# Nanobody substitutions against a Rotaria LCCL domain-containing protein

The target was an LCCL domain-containing protein from Rotaria, possibly a single domain of it.

Target sequence: MIKYSFLATTSAVAAPSNMVGYRGNIGQSYIFLVTGSVSGAIWGTNIYTDDSNLGAAAVHAGVIQNNQAGLITVTMLAAQSSYTSTTRYGITSFSYGFWWGSYSITSATG

Starting nanobody, numbered sequentially along the chain: QVQLQESGGGLVQAGGSLRLSCAASGSTSSIISMGWYRQAPGKQREFVAISRDDEIYEAGSVKGRFTISRDNAKNTVYLQMNSLEPEDTAVYYCNVDKYFYTYWGQGTQVTVSA

Predicted structure:
């Protein structure tokens, strides 16, 4: 099967501020052009609530640097029962209990 | 679809205070969070404060000086800004998250003179 919409990602899409609009698309991956930030609200470590700021989560996950524009792959994940606070790369995430949707981030150059 | 109307910006001297308001109208059911971001010239938009699921989260740079509050009956979020510094000068944007959508206001200018 040819996934035209996935392959059309040879052109990056400007990133949304968070992934709430993709909630429920568990297992789906999206490629965005993102500028890294240390100034967004995020909950979790490696797996983030889907309303976590995407540019800040990308820095916290170690995928891009602060103020770096770069391509990232975001994978939607199921609700998690908890999210752990950590400090990485100049940004501290918040902890939380149950949240309806989540995502993880990897480099788009894989 | 949600419309956001911000107010309360202006010019203030350092050490002063301002109160920002943002009223949400339209399809306001299922609003998850309401909050504030800001953007100074030449800088990235940065998180200021958010009211989310009955909890309040504040950026470290404004903690103790800014207070966010929310009136759910009016679908309105407020930002009380005290002890303002020239580095707080920015356009302040209201942000609202619903289940599938994120909305931004047009912004209100806050200018803090030395």
């Amino acid at each position: 099967m040819i996934k035209y919409s996935f392959l059309a990602t040879t052109s990056a899409v400007a990133a949304p501020s968070n992934m709430v609009g993709y909630r429920g698309n568990i297992g789906q991956s999206y490629i965005f052009l993102v500028t890294g930030s240390v100034s967004g609200a995020i909950w979790g470590t490696n797996i983030y609530t889907d309303d976590s700021n995407l540019g800040a989560a990308a820095v916290h996950a170690g995928v891009i640097q602060n103020n770096q524009a770069g391509l990232i792959t975001v994978t939607m994940l199921a609700a998690q029962s908890s999210y752990t606070s950590t400090t990485r790369y100049g940004i501290t995430s918040f902890s939380y209990g149950f949240w309806w949707g989540s995502y993880s981030i990897t480099s788009a150059t894989g | 679809q949600v419309q956001l109307q911000e107010s309360g910006g202006g010019l203030v001297q350092a050490g002063g205070s301002l109160r920002l308001s943002c009223a949400a109208s339209g399809s306001t059911s299922s609003i998850i969070s309401m909050g504030w971001y800001r953007q100074a010239p030449g800088k990235q938009r940065e998180f200021v404060a958010i009211s989310r699921d009955d909890e309040i989260y504040e950026a470290g740079s404004v903690k103790g000086r800014f207070t966010i509050s929310r009136d759910n009956a009016k679908n309105t979020v407020y930002l009380q800004m005290n002890s303002l510094e020239p580095e707080d000068t920015a356009v302040y944007y209201c942000n609202v998250d619903k289940y599938f959508y994120t909305y931004w206001g047009q912004g209100t200018q806050v200018t803090v003179s030395a």

All structures and outcomes here were computed rather than measured, so real binding may differ.

## 1. R52->K

In the starting binder, R52 of CDR2 lay against target W43, D51 and W99, forming a salt bridge with D51 and a hydrogen bond with T49. Replacing it with lysine greatly improved predicted binding, and the mutant became the incumbent.

K52 kept the salt bridge and sat among the rings of target W43, Y96 and W99. The T49 bond was lost, as was the packing of binder I50 against target W43 and of binder D53 against target Y96. The slimmer lysine probably fitted this aromatic pocket better while still delivering a positive charge.

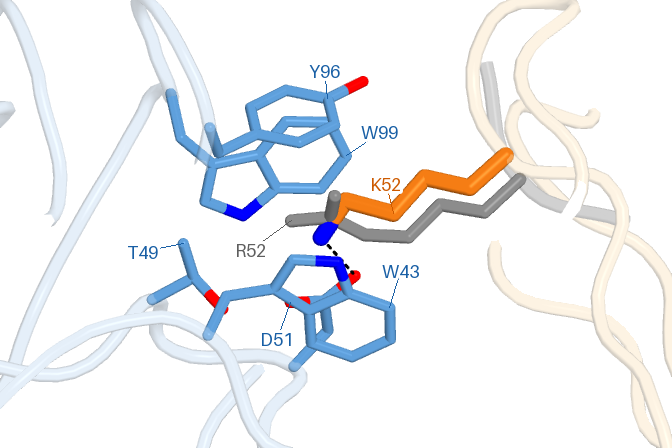
R52->K, with the old side chain in gray, the new one in orange, and target W43, T49, D51, Y96 and W99 in blue. Here and below, any dashes link polar atoms that lie close in one sampled model; the text goes by what most predictions agree on, which may be fewer bonds.

## 2. I50->E/Y57->R

Two CDR2 residues were given charges: I50, which grazed target A41 and W43, and Y57, which rested on target W43, F94 and Y96. The mutant was far inferior by the score and was dropped.

It could not be placed reliably on the target. Charges were probably costly against such a nonpolar surface, although neither substitution could be blamed individually.

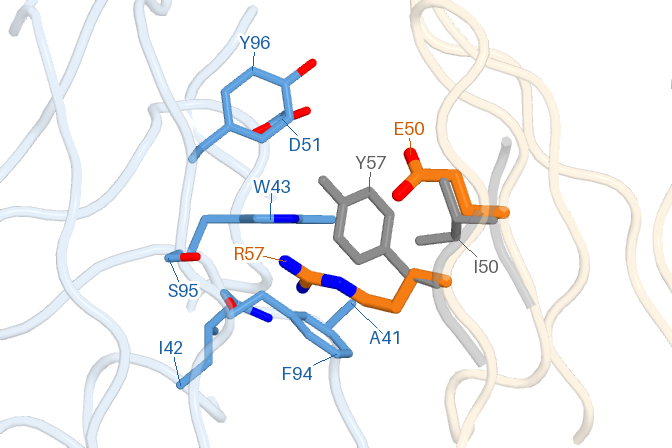
I50->E/Y57->R superimposed on the incumbent's pose, near target A41, W43, F94 and Y96.

## 3. K98->I/Y101->E

In CDR3, isoleucine replaced K98, which lightly touched target V20 and R23, and glutamate replaced Y101, which just reached V20. Predicted binding was essentially unchanged, and the incumbent stayed.

The new residues made the same faint contacts, while binder I32 gained one with target W100. Both positions seemed too peripheral for their charge to matter much.

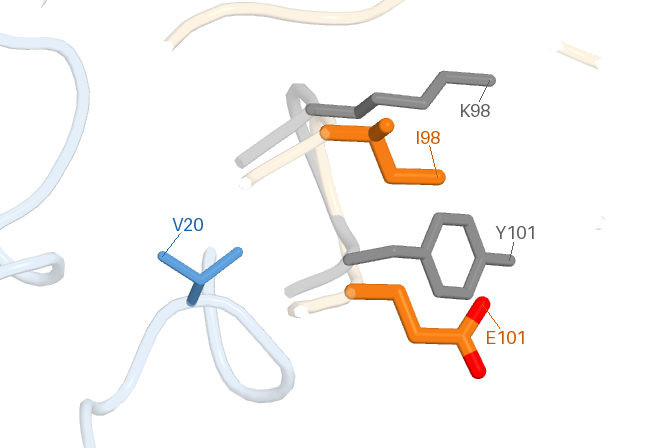
K98->I/Y101->E beside target V20.

## 4. K52->F

Phenylalanine replaced binder K52, which paired with target D51 amid W43, Y96 and W99. This was predicted to impair binding severely, so lysine was retained.

No dependable bound arrangement emerged. A ring might seem suited to aromatic neighbours, but it could not form the salt bridge and may have been too rigid for the pocket.

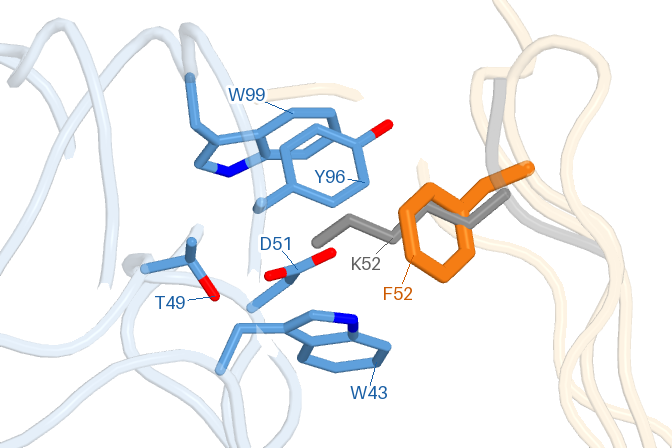
K52->F overlaid on the incumbent's pose, among target W43, D51, Y96 and W99.

## 5. Y57->F/E58->Y

Binder Y57, lying against target W43, F94 and Y96, lost its hydroxyl, and binder E58, at the edge of target F94, became tyrosine. The mutant was superior by the score and took over as the incumbent.

F57 kept the same aromatic partners, and Y58 only skimmed F94. Nearby, binder I50 settled against target W43, and binder E55 against target Y96. A less polar ring may have seated CDR2 more snugly, but the change at 58 could also have been responsible.

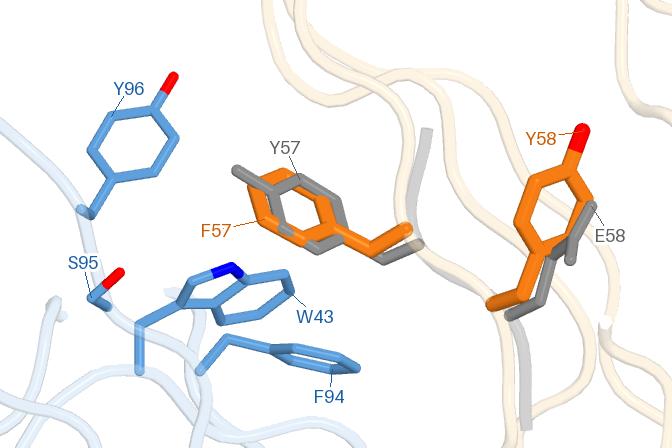
Y57->F/E58->Y with target W43, F94, S95 and Y96.

## 6. F57->L

The ring of binder F57, which spanned target W43, F94 and Y96, was exchanged for leucine. Predicted binding was sharply reduced, and F57 stayed.

The modelled complex was too uncertain to show new contacts. Since leucine is also nonpolar, the result suggested that this site needed the broad, flat face of a ring.

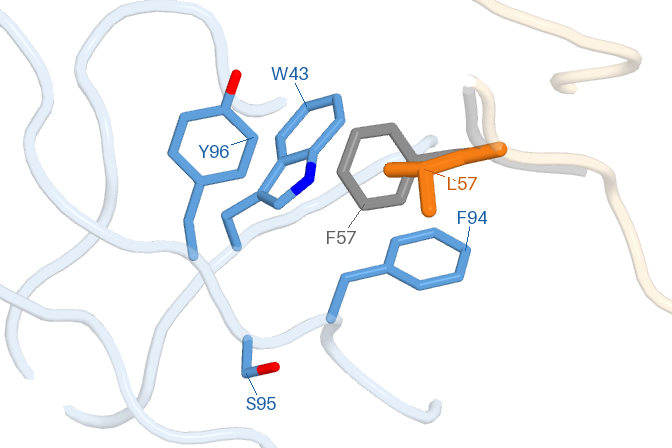
F57->L near target W43, F94, S95 and Y96.

## 7. F100->M

Methionine was substituted for F100 of CDR3, which leaned on target R23. The mutant was about level with the incumbent by the score and was not adopted.

M100 made only glancing contact with target V20, G21 and R23, and binder Y99 lost its backbone hydrogen bond to R23. These interactions apparently contributed little.

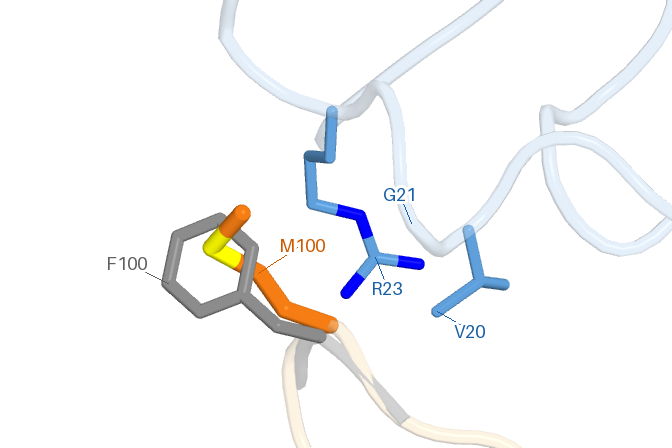
F100->M beside target V20, G21 and R23.

## 8. D53->M/D97->L

Two binder aspartates became nonpolar. D53 in CDR2 had brushed target Y96 and W99, while D97 in CDR3 had sat close to the like charge of target D51. The pair was predicted to improve binding, and both substitutions were carried forward.

M53 lay against target W100, and L97 fitted against target V20, D51 and W99. Relief of charge repulsion and added hydrophobic contact were both plausible causes, and the share of each substitution remained unknown.

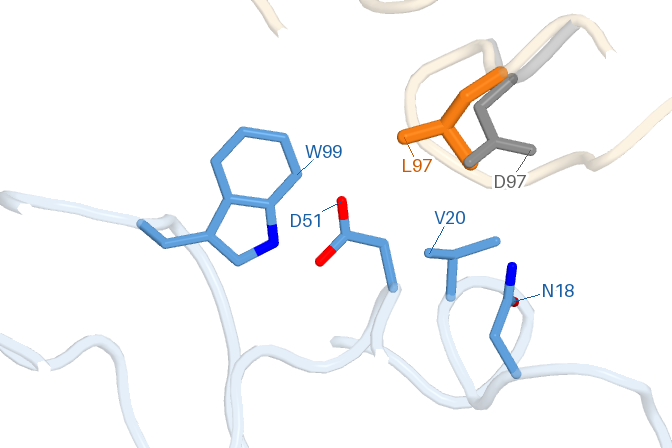
D97->L with target N18, V20, D51 and W99.

## 9. K52->V/T102->F

Valine replaced binder K52, which contacted target W43, Y96 and W99, with a salt bridge to D51 and a backbone hydrogen bond to Y96. Phenylalanine replaced binder T102, a hydrogen-bond partner of target N18. By the score, this mutant was far inferior, and it was discarded.

The prediction gave no trustworthy placement. Loss of the lysine was the likelier cause, given mutant 4, though a bulky residue at 102 may have contributed.

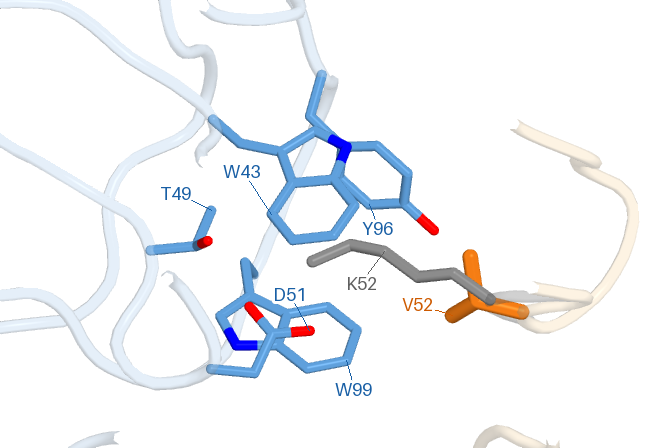
K52->V mapped onto the incumbent's pose, among target W43, D51, Y96 and W99.

## 10. I32->Y/F57->L

I32 of CDR1, which touched target W99 and W100, became tyrosine, while binder F57, on target W43, F94 and Y96, became leucine. A large reduction in predicted binding left the incumbent in place.

Y32 lost target W100, and L57 lost target Y96. Binder M53 gained target W99, but binder I50 and L97 drew away from target W43 and V20, respectively, and the backbone bond from binder K52 to Y96 disappeared. Leucine alone had been very damaging in mutant 6, so the effect of Y32 was unclear.

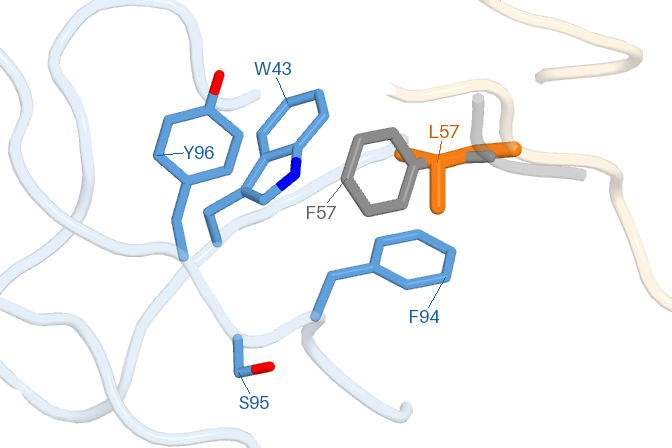
F57->L with target W43, F94, S95 and Y96.

## 11. E55->R/T102->D

Binder E55, resting on target Y96, had its charge reversed, and binder T102, hydrogen-bonded to target N18, became aspartate. There was no clear change in predicted binding, and neither substitution was kept.

R55 still lay on Y96, and D102 still bonded to N18. Neither contact appeared to depend on a particular charge.

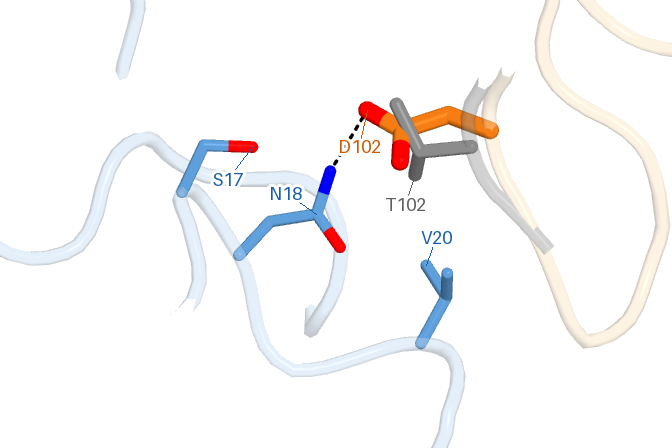
T102->D near target S17, N18 and V20.

## 12. L97->W/Y101->L

Tryptophan replaced binder L97, which contacted target V20, D51 and W99, and leucine replaced binder Y101, on the fringe of V20. The combination was predicted to impair binding and was set aside.

W97 merely grazed target N18 and V20, and L101 had no consistent partner. Binder T102 lost its bond to N18, although binder M53 gained target W99. The indole was probably too large for the space that leucine had filled.

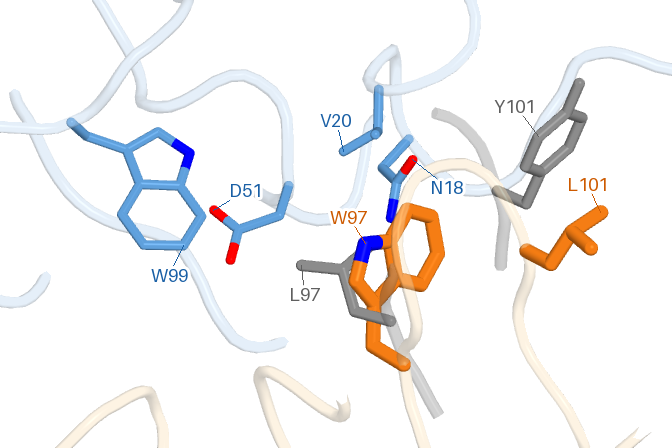
L97->W/Y101->L with target N18, V20, D51 and W99.

## 13. Y101->F

This substitution removed the hydroxyl from binder Y101, which scarcely reached target V20. Predicted binding stayed about the same, so the incumbent stood.

F101 was equally marginal to the interface, suggesting that the hydroxyl had no important role.

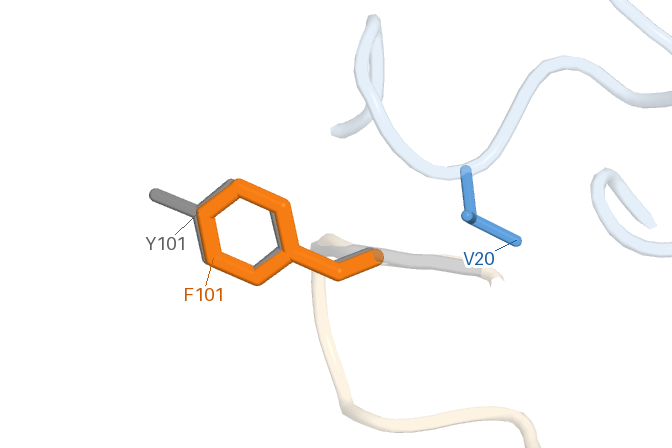
Y101->F beside target V20.

## 14. L97->F/Y101->F

Phenylalanine replaced both binder L97, nestled against target V20, D51 and W99, and binder Y101, in faint contact with V20. The mutant was inferior by the score and was not retained.

F97 held on to target D51 alone, F101 still skimmed V20, and binder M53 gained target W99. Because Y101->F had been neutral by itself, the loss pointed to position 97, where a rigid ring again seemed to fit less well than leucine.

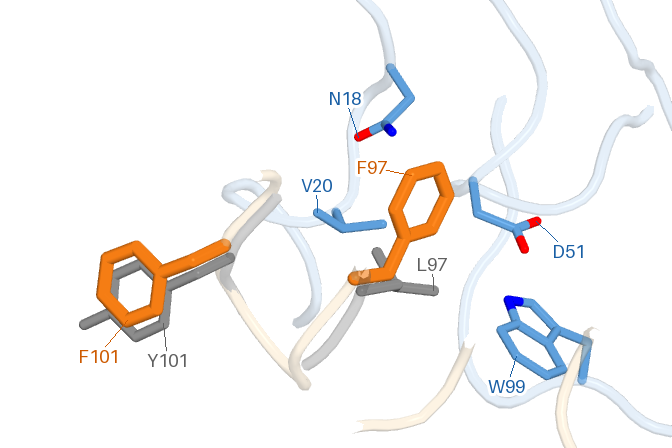
L97->F/Y101->F with target N18, V20, D51 and W99.

## 15. E55->M

Binder E55, which lay along target Y96, became methionine. The score hardly distinguished the mutant from the incumbent, which was kept.

M55 made the same contact. Glutamate, arginine and methionine all have flexible carbon stems, which may have been all that the target ring needed.

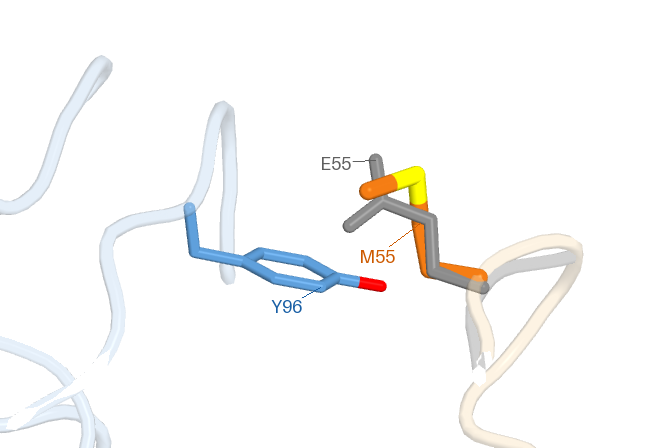
E55->M beside target Y96.

## 16. F100->Y/Y101->G

Binder F100, against target R23, gained a hydroxyl, and binder Y101, just within reach of target V20, was cut back to glycine. Predicted binding was effectively unchanged, and the mutant was not taken forward.

Y100 only brushed target V20 and G21, and G101 remained at the edge of V20. Tolerating the loss of a whole ring suggested that this stretch of CDR3 carried little of the interface.

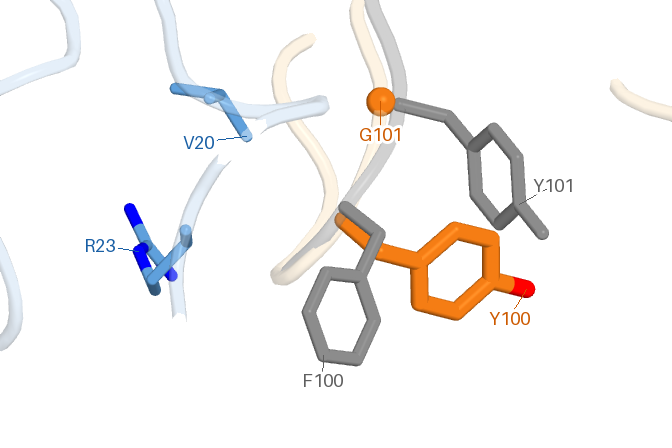
F100->Y/Y101->G near target V20 and R23.

## 17. S33->F/F57->V

S33 of CDR1, which lightly touched target W99, became phenylalanine, and binder F57, against target W43, F94 and Y96, became valine. Together they were predicted to impair binding greatly, and the incumbent remained.

V57 reached only target F94, while F33 made slight contact with target W43 and D51. As with leucine, losing the ring at 57 probably drove the decline, although F33 was never tested alone.

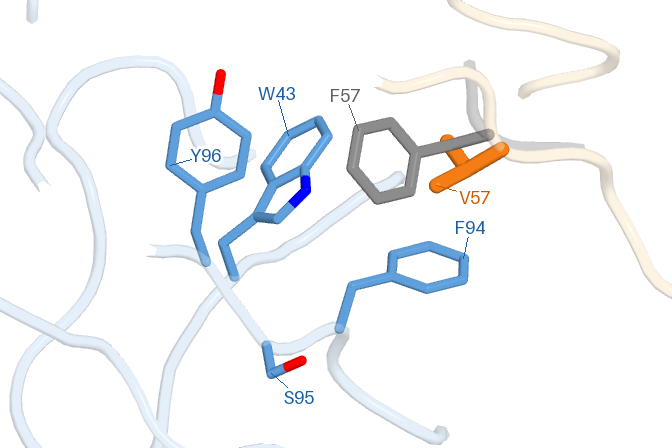
F57->V with target W43, F94, S95 and Y96.

## Final design

The best design was mutant 8, carrying R52->K/D53->M/Y57->F/E58->Y/D97->L. It was far superior to the start by the score, and its interface was predicted with confidence.

Final sequence: QVQLQESGGGLVQAGGSLRLSCAASGSTSSIISMGWYRQAPGKQREFVAISKMDEIFYAGSVKGRFTISRDNAKNTVYLQMNSLEPEDTAVYYCNVLKYFYTYWGQGTQVTVSA

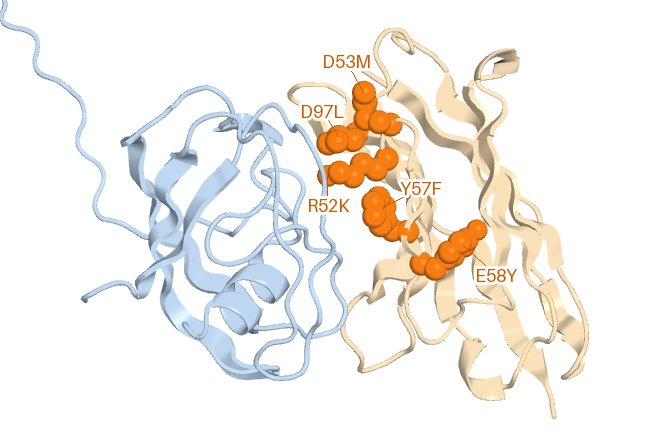
The final complex, with the target in pale blue, the binder in pale orange and side chains that differ from the start as orange spheres.

## What the predictions favored

Two CDR2 positions appeared to carry the interface. At 52, the predictions favored lysine, a slender cation that reached target D51 between W43, Y96 and W99. At 57, they favored an aromatic ring across target W43, F94 and Y96, with phenylalanine in the best design, alongside binder Y58. Leucine at 97 and methionine at 53 were favored as a pair over aspartates, adding nonpolar contact with target V20, W99 and W100.

Binder I32 and I50 lay against target tryptophans but were never varied alone. Framework Q44, E46 and F47 also met the target and went untested. Binder positions 55, 98, 100 and 101 tolerated varied side chains, and 102 kept its hydrogen bond as either threonine or aspartate.

The changes to avoid, by these predictions, were nonpolar residues at 52, smaller aliphatic residues at 57, charges introduced together at 50 and 57, and bulky rings or, probably, a negative charge at 97.